Substitutions in a helical minibinder against a fungal EthD domain protein

The target was an EthD domain-containing protein from leotiomyceta: MAATPSKPITTVVSYPSKDPKTGAPLTFNMEYYLSKHMPLIDKVWGKHNMLRWHIHQFPSPDPVTGEAPPYGVQTTIYWETVEDFKAAMADAGSAVTGKDVERFSNVWPVIWTGEVAGSEERGGVEENMKSFVYGEGGL

The starting design was an 82-residue minibinder: NRRRRRLLRRLQRRARRLKARAKRAIRDNDLEEMERILRQLEDVLDQIHEALMEEPDDDFSELFNQAARVYARVLSEYRRRR

The site lay on target helices, with Ser35, Lys36, Pro39, Leu40, Lys43 and Val44 on one stretch and Ala92, Gly93, Ala95, Val96, Lys99 and Arg103 on another. It combined hydrophobic surface with basic side chains, and the binder faced it with its second and third helices. All structures and binding outcomes here were computed, not measured. Each trial made substitutions in the binder, starting from the best design so far and compared with it.

1. L52A, S61R and R69E changed Leu52 and Ser61, which respectively packed against and hydrogen-bonded to target Lys43, and Arg69, which lay against target Ala92. The set was predicted to be very damaging and was dropped. Glu69 still reached Ala92, but Ala52 only grazed Lys43 and Arg61 found no stable partner. Binder Glu42, His49 and Asn65 also lost polar contacts. Removing support from Lys43 while putting a positive charge nearby may have unsettled the interface.

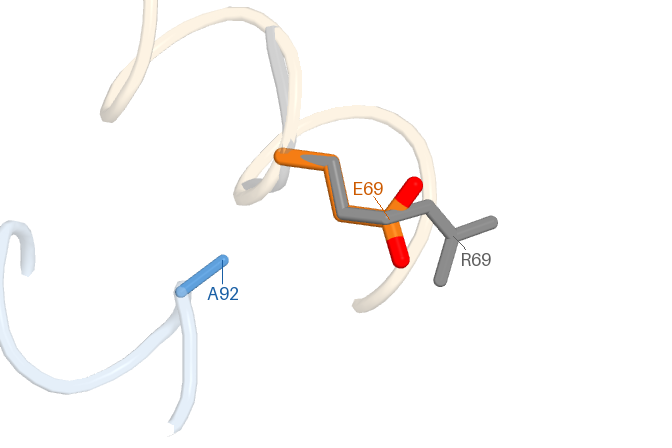
R69E beside target Ala92, with the old side chain gray, the new one orange and target residues blue. Only one of the repeated predictions is pictured each time, with dashes for its possible hydrogen bonds; the text goes by what most predictions agree on, which may be fewer bonds.

2. H49F and F64W replaced His49, which touched target Pro39 and Leu40 and hydrogen-bonded to the Leu40 backbone, and Phe64, which rested on target Leu40, Lys43 and Val44. The pair was expected to help and became the best design so far. Phe49 gave up the hydrogen bond but added packing on Lys43, while Trp64 extended to Gly93 and Val96; binder Met53 left Pro39. The larger indole spanned both stretches of the site, so better hydrophobic coverage was a likely reason, though neither substitution was tested alone.

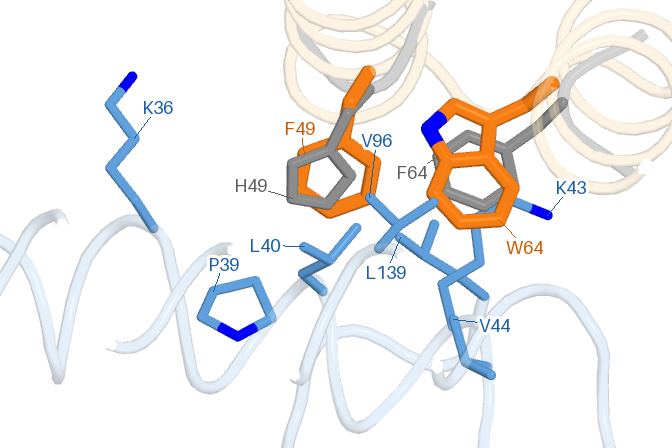
F64W and H49F among target Lys36, Pro39, Leu40, Lys43, Val44 and Val96.

3. M53Q and R80A altered Met53, now lying against target Lys36, and Arg80, which had no steady contact. They were predicted to be tolerated, without gain, and were not kept. Gln53 hydrogen-bonded to Lys36 and the target's Ser35 backbone, perhaps an even exchange for the methionine's packing.

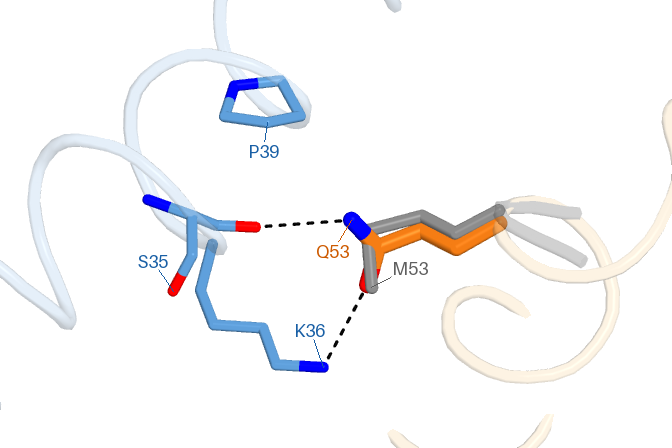
M53Q near target Ser35, Lys36 and Pro39.

4. R14Q, M53Q and S61N replaced the noncontacting Arg14, Met53 on target Lys36, and Ser61, hydrogen-bonded to target Lys43. This combination was expected to hurt badly and was discarded. Asn61 kept the bond, while Gln53 only brushed target Pro39. Since M53Q had been tolerated before, suspicion fell on its companions, but their contacts did not explain the loss.

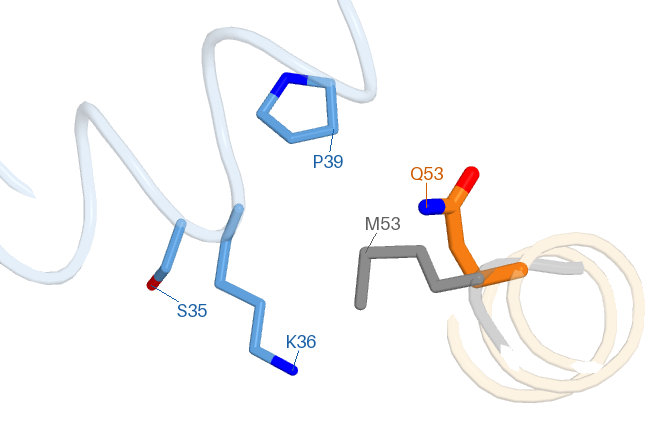
M53Q with target Ser35, Lys36 and Pro39.

5. M53Q and S61N, at the same contacts with target Lys36 and Lys43, were next combined with R81N, which touched nothing steadily. The prediction was of severe damage, and the variant was set aside. Asn61 still bonded to Lys43, but Gln53 made only glancing contacts and binder Trp64 lost target Val44 and Gly93. The shared result with trial 4 suggested that Asn61, perhaps together with Gln53, suited the interface poorly.

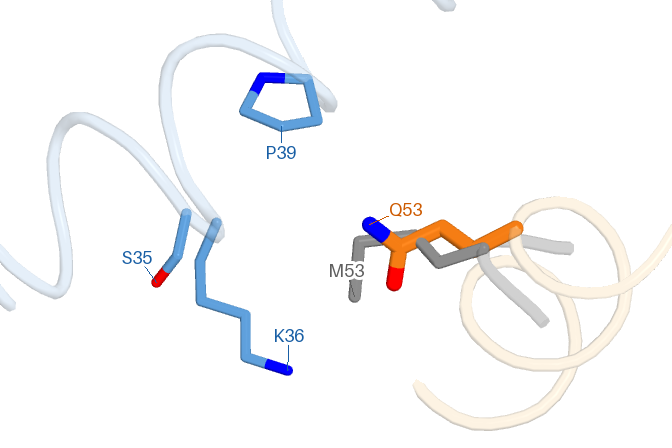
M53Q alongside target Ser35, Lys36 and Pro39.

6. R4S and R17A removed first-helix arginines with no steady target contact, and N65D changed an asparagine hydrogen-bonded to target Lys43. Together they were predicted to be advantageous, giving a new best design so far. Asp65 formed a salt bridge with Lys43, the most direct explanation. All the substitutions also made the binder less positive, however, which may have suited this basic site.

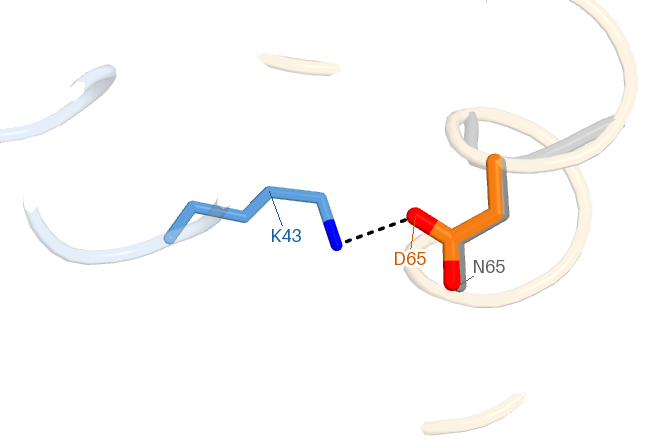
N65D beside target Lys43.

7. M53S, R69E and L75A changed Met53, now on target Lys36 and Pro39, Arg69 on target Ala92, and Leu75, which skimmed target Ala95. They were expected to make little difference and were not retained. Ser53 and Ala75 lacked stable contacts, Glu69 stayed on Ala92, and binder Glu42 traded its salt bridge with target Lys99 for packing. These positions seemed permissive, making R69E a less likely cause of the loss in trial 1.

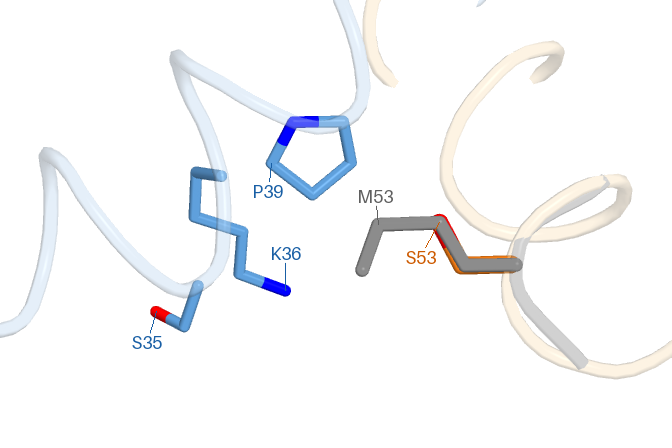
M53S near target Ser35, Lys36 and Pro39.

8. E42P, E50D and L52K replaced Glu42 and Glu50, salt-bridged to target Lys99 and Lys36 respectively, and Leu52, which lay along target Lys43. The trio was expected to hurt and was dropped. Asp50 preserved its bridge and Lys52 still packed, but Pro42 lost Lys99 and merely grazed target Arg103. Proline may have distorted the helix, and Lys52 put like charges together.

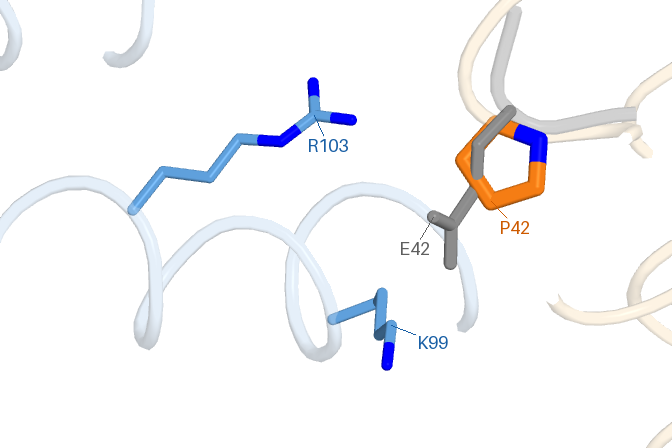
E42P with target Lys99 and Arg103.

9. D46A, S61A and A68D altered Asp46, salt-bridged to target Arg103, Ser61, bonded to target Lys43, and Ala68, lightly touching target Ala92, Gly93 and Val96. Predicted to be highly damaging, they were discarded. No reliable pose emerged, so new contacts could not be assigned. The alanines removed polar partners, and Asp68 may have forced a charge into a tight, nonpolar space.

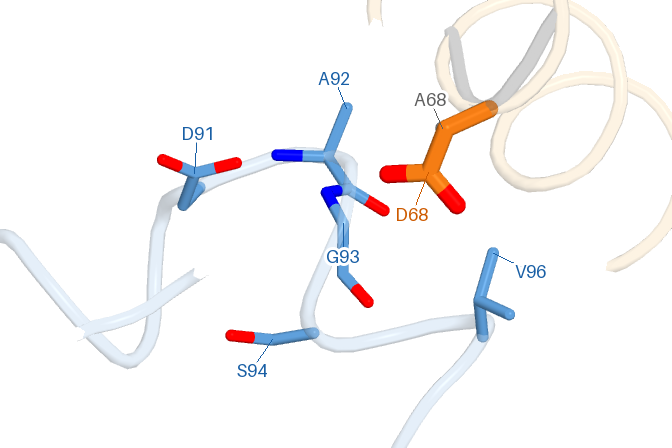
A68D, overlaid on the earlier design's pose, near target Asp91, Ala92, Gly93, Ser94 and Val96.

10. E42L, L45A and F49Y changed Glu42, paired with target Lys99, Leu45 on target Val96, and Phe49 on target Pro39, Leu40 and Lys43. The set was predicted to be tolerated, leaving the best design so far in place. Leu42 packed against Lys99 and Ala45 lost contact. Tyr49 packed on target Lys36, Pro39 and Leu40 and hydrogen-bonded to the Lys36 and Leu40 backbone. Either the lost contacts mattered little or the tyrosine compensated for them.

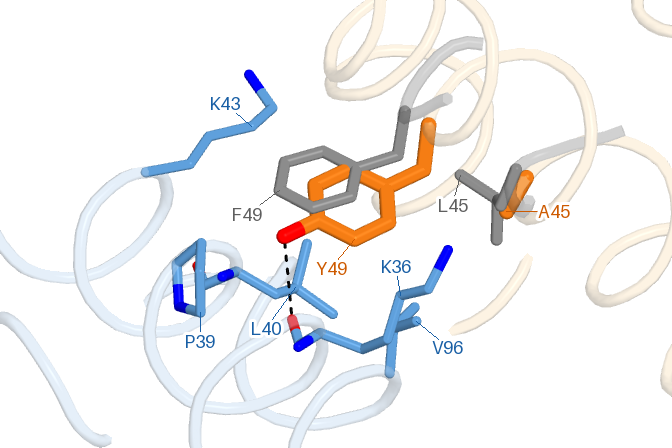
F49Y and L45A with target Lys36, Pro39, Leu40, Lys43 and Val96.

11. D46G and A72N replaced Asp46, the partner of target Arg103, and Ala72, which sat against target Ala92. They were expected to hurt greatly and were not kept. The binder could not be placed with confidence. Glycine removed the acid and tends to weaken helices, while asparagine may have crowded the target backbone.

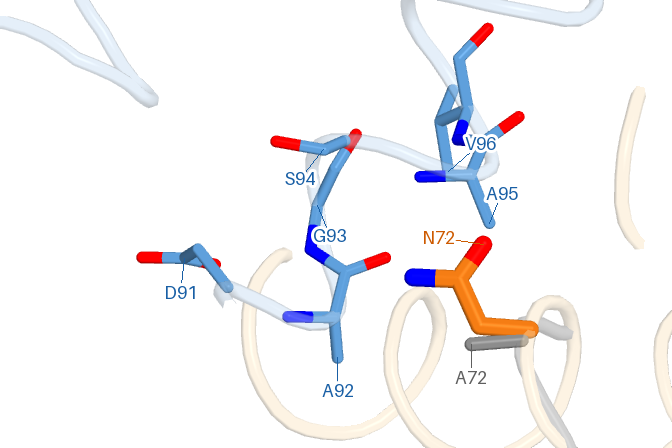
A72N, overlaid on the earlier design's pose, beside target residues Asp91 through Val96.

12. D46N, R69F and L75K changed Asp46 at target Arg103, Arg69 at target Ala92, and Leu75, just reaching target Ala95. Heavy damage was predicted, with no dependable pose, and the variant was dropped. Asparagine resembles aspartate in shape but lacks its charge. With trials 9 and 11, this suggested that the Arg103 salt bridge mattered, although Asp46 was never changed alone.

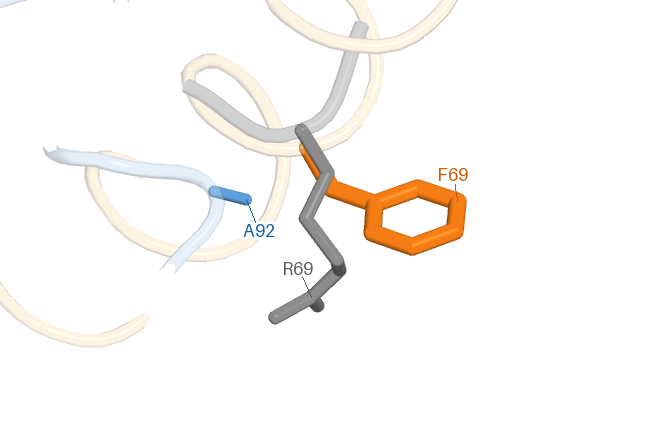
R69F beside target Ala92.

13. F49E, A72G and L75T replaced Phe49 on target Pro39, Leu40 and Lys43, Ala72 on target Ala92, and Leu75 at the edge of target Ala95. They were expected to hurt substantially and were set aside. Glu49 retained only Leu40, Gly72 brushed Ala92 and Ala95, Thr75 had no stable partner, and binder Glu42 lost its bridge to target Lys99. Despite the nearby lysines, an acid was probably a poor replacement for a ring on this hydrophobic patch.

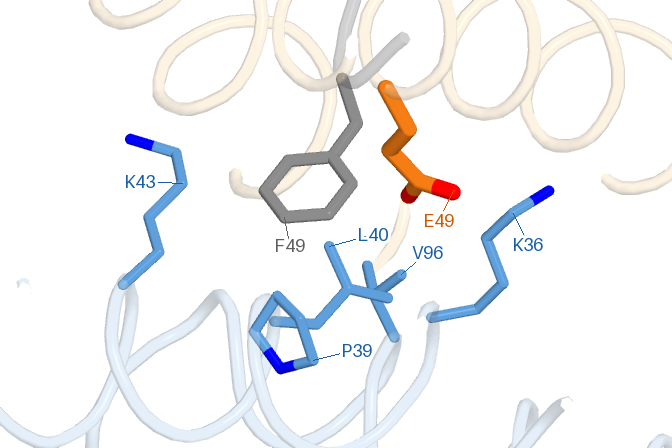
F49E among target Lys36, Pro39, Leu40, Lys43 and Val96.

14. F49N, S61N and W64F altered Phe49, Ser61 and Trp64, which all touched target Lys43, with the rings also covering the neighboring hydrophobic surface. The combination was predicted to be damaging and was not retained. Asn49 made only faint contacts, Asn61 kept its hydrogen bond, and Phe64 no longer reached target Gly93 or Val96. Binder Asp65 gained a bridge to target Lys47 and Leu75 packed on target Lys99, but these apparently could not offset the reduced aromatic coverage.

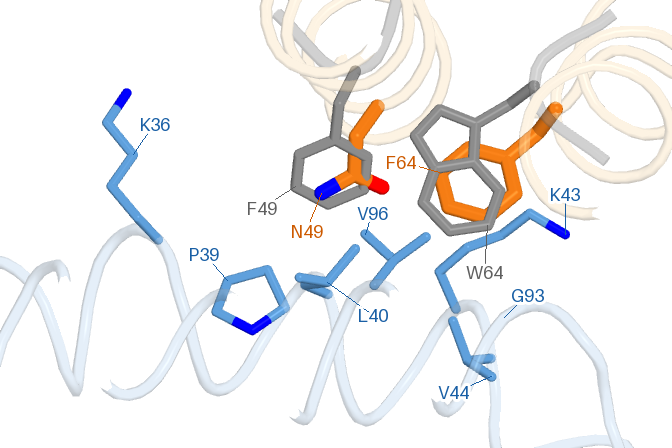
W64F and F49N with target Lys36, Pro39, Leu40, Lys43, Val44, Gly93 and Val96.

15. W64Y and Y71Q replaced Trp64, spanning target Leu40, Lys43, Val44, Gly93 and Val96, and Tyr71, lying on target Ala95 and Val96. The pair was expected to hurt severely and was dropped. The binder's placement became uncertain. Both substitutions probably removed nonpolar surface around Val96, and the Tyr64 hydroxyl may have lacked a partner.

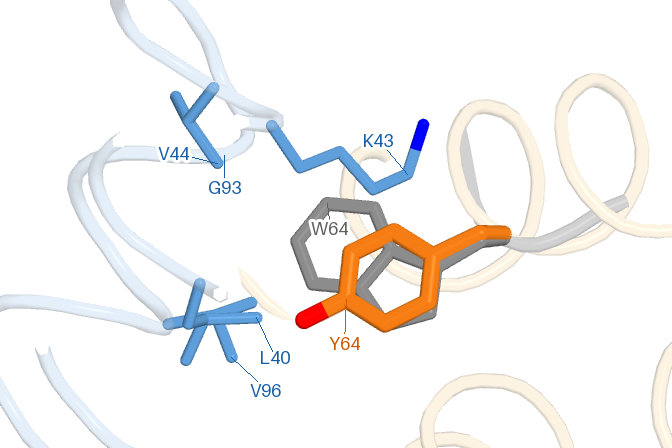
W64Y, overlaid on the earlier design's pose, with target Leu40, Lys43, Val44, Gly93 and Val96.

16. F49L, S61D and A72L changed Phe49 on target Pro39, Leu40 and Lys43, Ser61 at Lys43, and Ala72 on target Ala92. They were predicted to be strongly damaging and were discarded. Yet Leu49 kept the same partners, Asp61 salt-bridged to Lys43, and Leu72 added target Ala95. Binder Asp65 and Leu75 gained target Lys47 and Lys99 respectively, while Arg69 left Ala92. These contacts did not account for so large a loss.

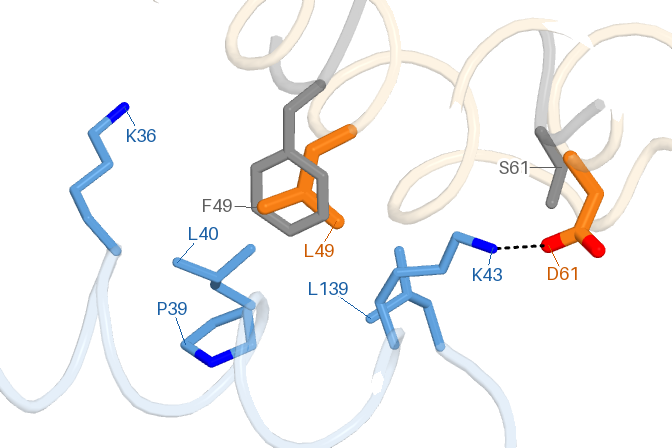
F49L and S61D near target Lys36, Pro39, Leu40 and Lys43.

17. M53P, A68L and A72Q replaced Met53 on target Lys36 and Pro39, Ala68 beside target Ala92, Gly93 and Val96, and Ala72 on Ala92. They were expected to hurt considerably and were not kept. No trustworthy arrangement was found. Proline may have disrupted the second helix, while larger side chains could have pushed the third away from the target.

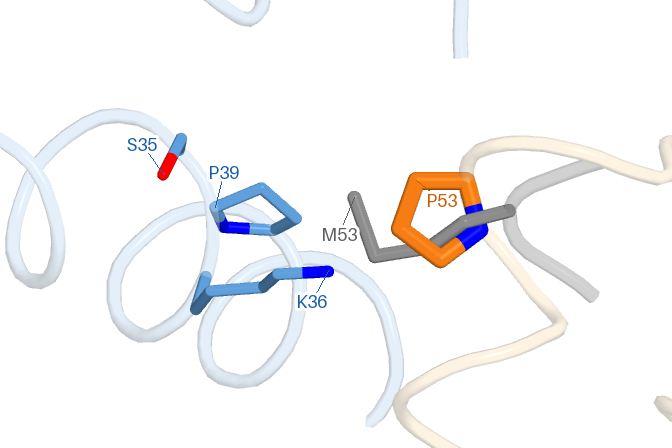
M53P with target Ser35, Lys36 and Pro39.

18. L52F, A68L and Y71L altered Leu52 on target Lys43, Ala68 close to target Ala92, Gly93 and Val96, and Tyr71 on target Ala95 and Val96. This set was predicted to be very damaging and was dropped. The pose was unreliable although every replacement was hydrophobic, suggesting a problem of shape, such as crowding at 68 or loss of the flat ring at 71.

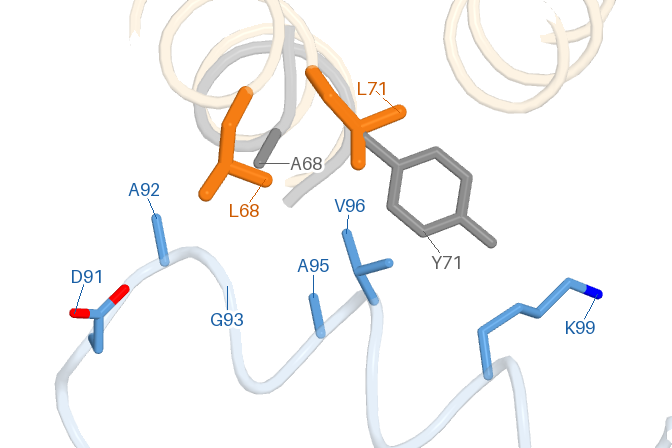
A68L and Y71L near target Asp91, Ala92, Gly93, Ala95, Val96 and Lys99.

The best design overall came from trial 6 and carried R4S, R17A, H49F, F64W and N65D. It was predicted to bind far better than the start, with a confidently modelled interface: NRRSRRLLRRLQRRARALKARAKRAIRDNDLEEMERILRQLEDVLDQIFEALMEEPDDDFSELWDQAARVYARVLSEYRRRR

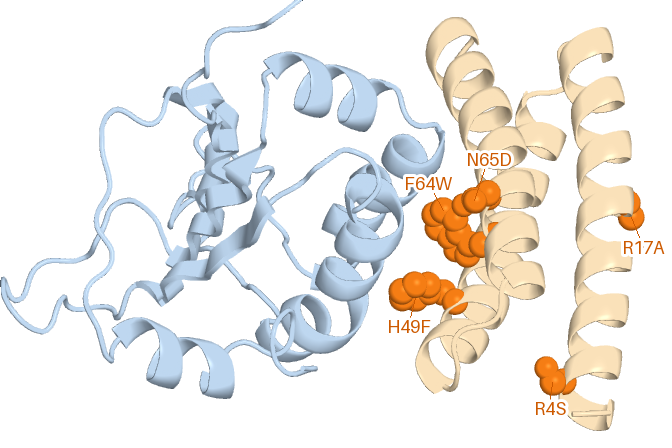
The final complex, with the target pale blue, the binder pale orange and side chains that differ from the start as orange spheres.

The predictions favored an aromatic core bordered by acids, though substitutions always came in groups, leaving individual roles inferred. The core consisted of binder Phe49, or possibly tyrosine, over target Pro39 and Leu40, Trp64 reaching from target Val44 to Val96, and Tyr71 on target Ala95 and Val96. Around it, binder Asp46 paired with target Arg103, Glu50 with Lys36, and Asp65 with Lys43. Binder Leu52 and Ser61 also supported that lysine, and every variant replacing either fared worse.

Small alanines were favored at binder positions 68 and 72, where the third helix approached target Ala92. Positions 42, 45, 53, 69 and 75 accepted some substitutions. The predictions argued against neutralizing Asp46, shrinking the aromatic core, adding bulk or charge beside target Ala92 at 68 or 72, placing positive charge next to target Lys43, and putting proline in the second helix.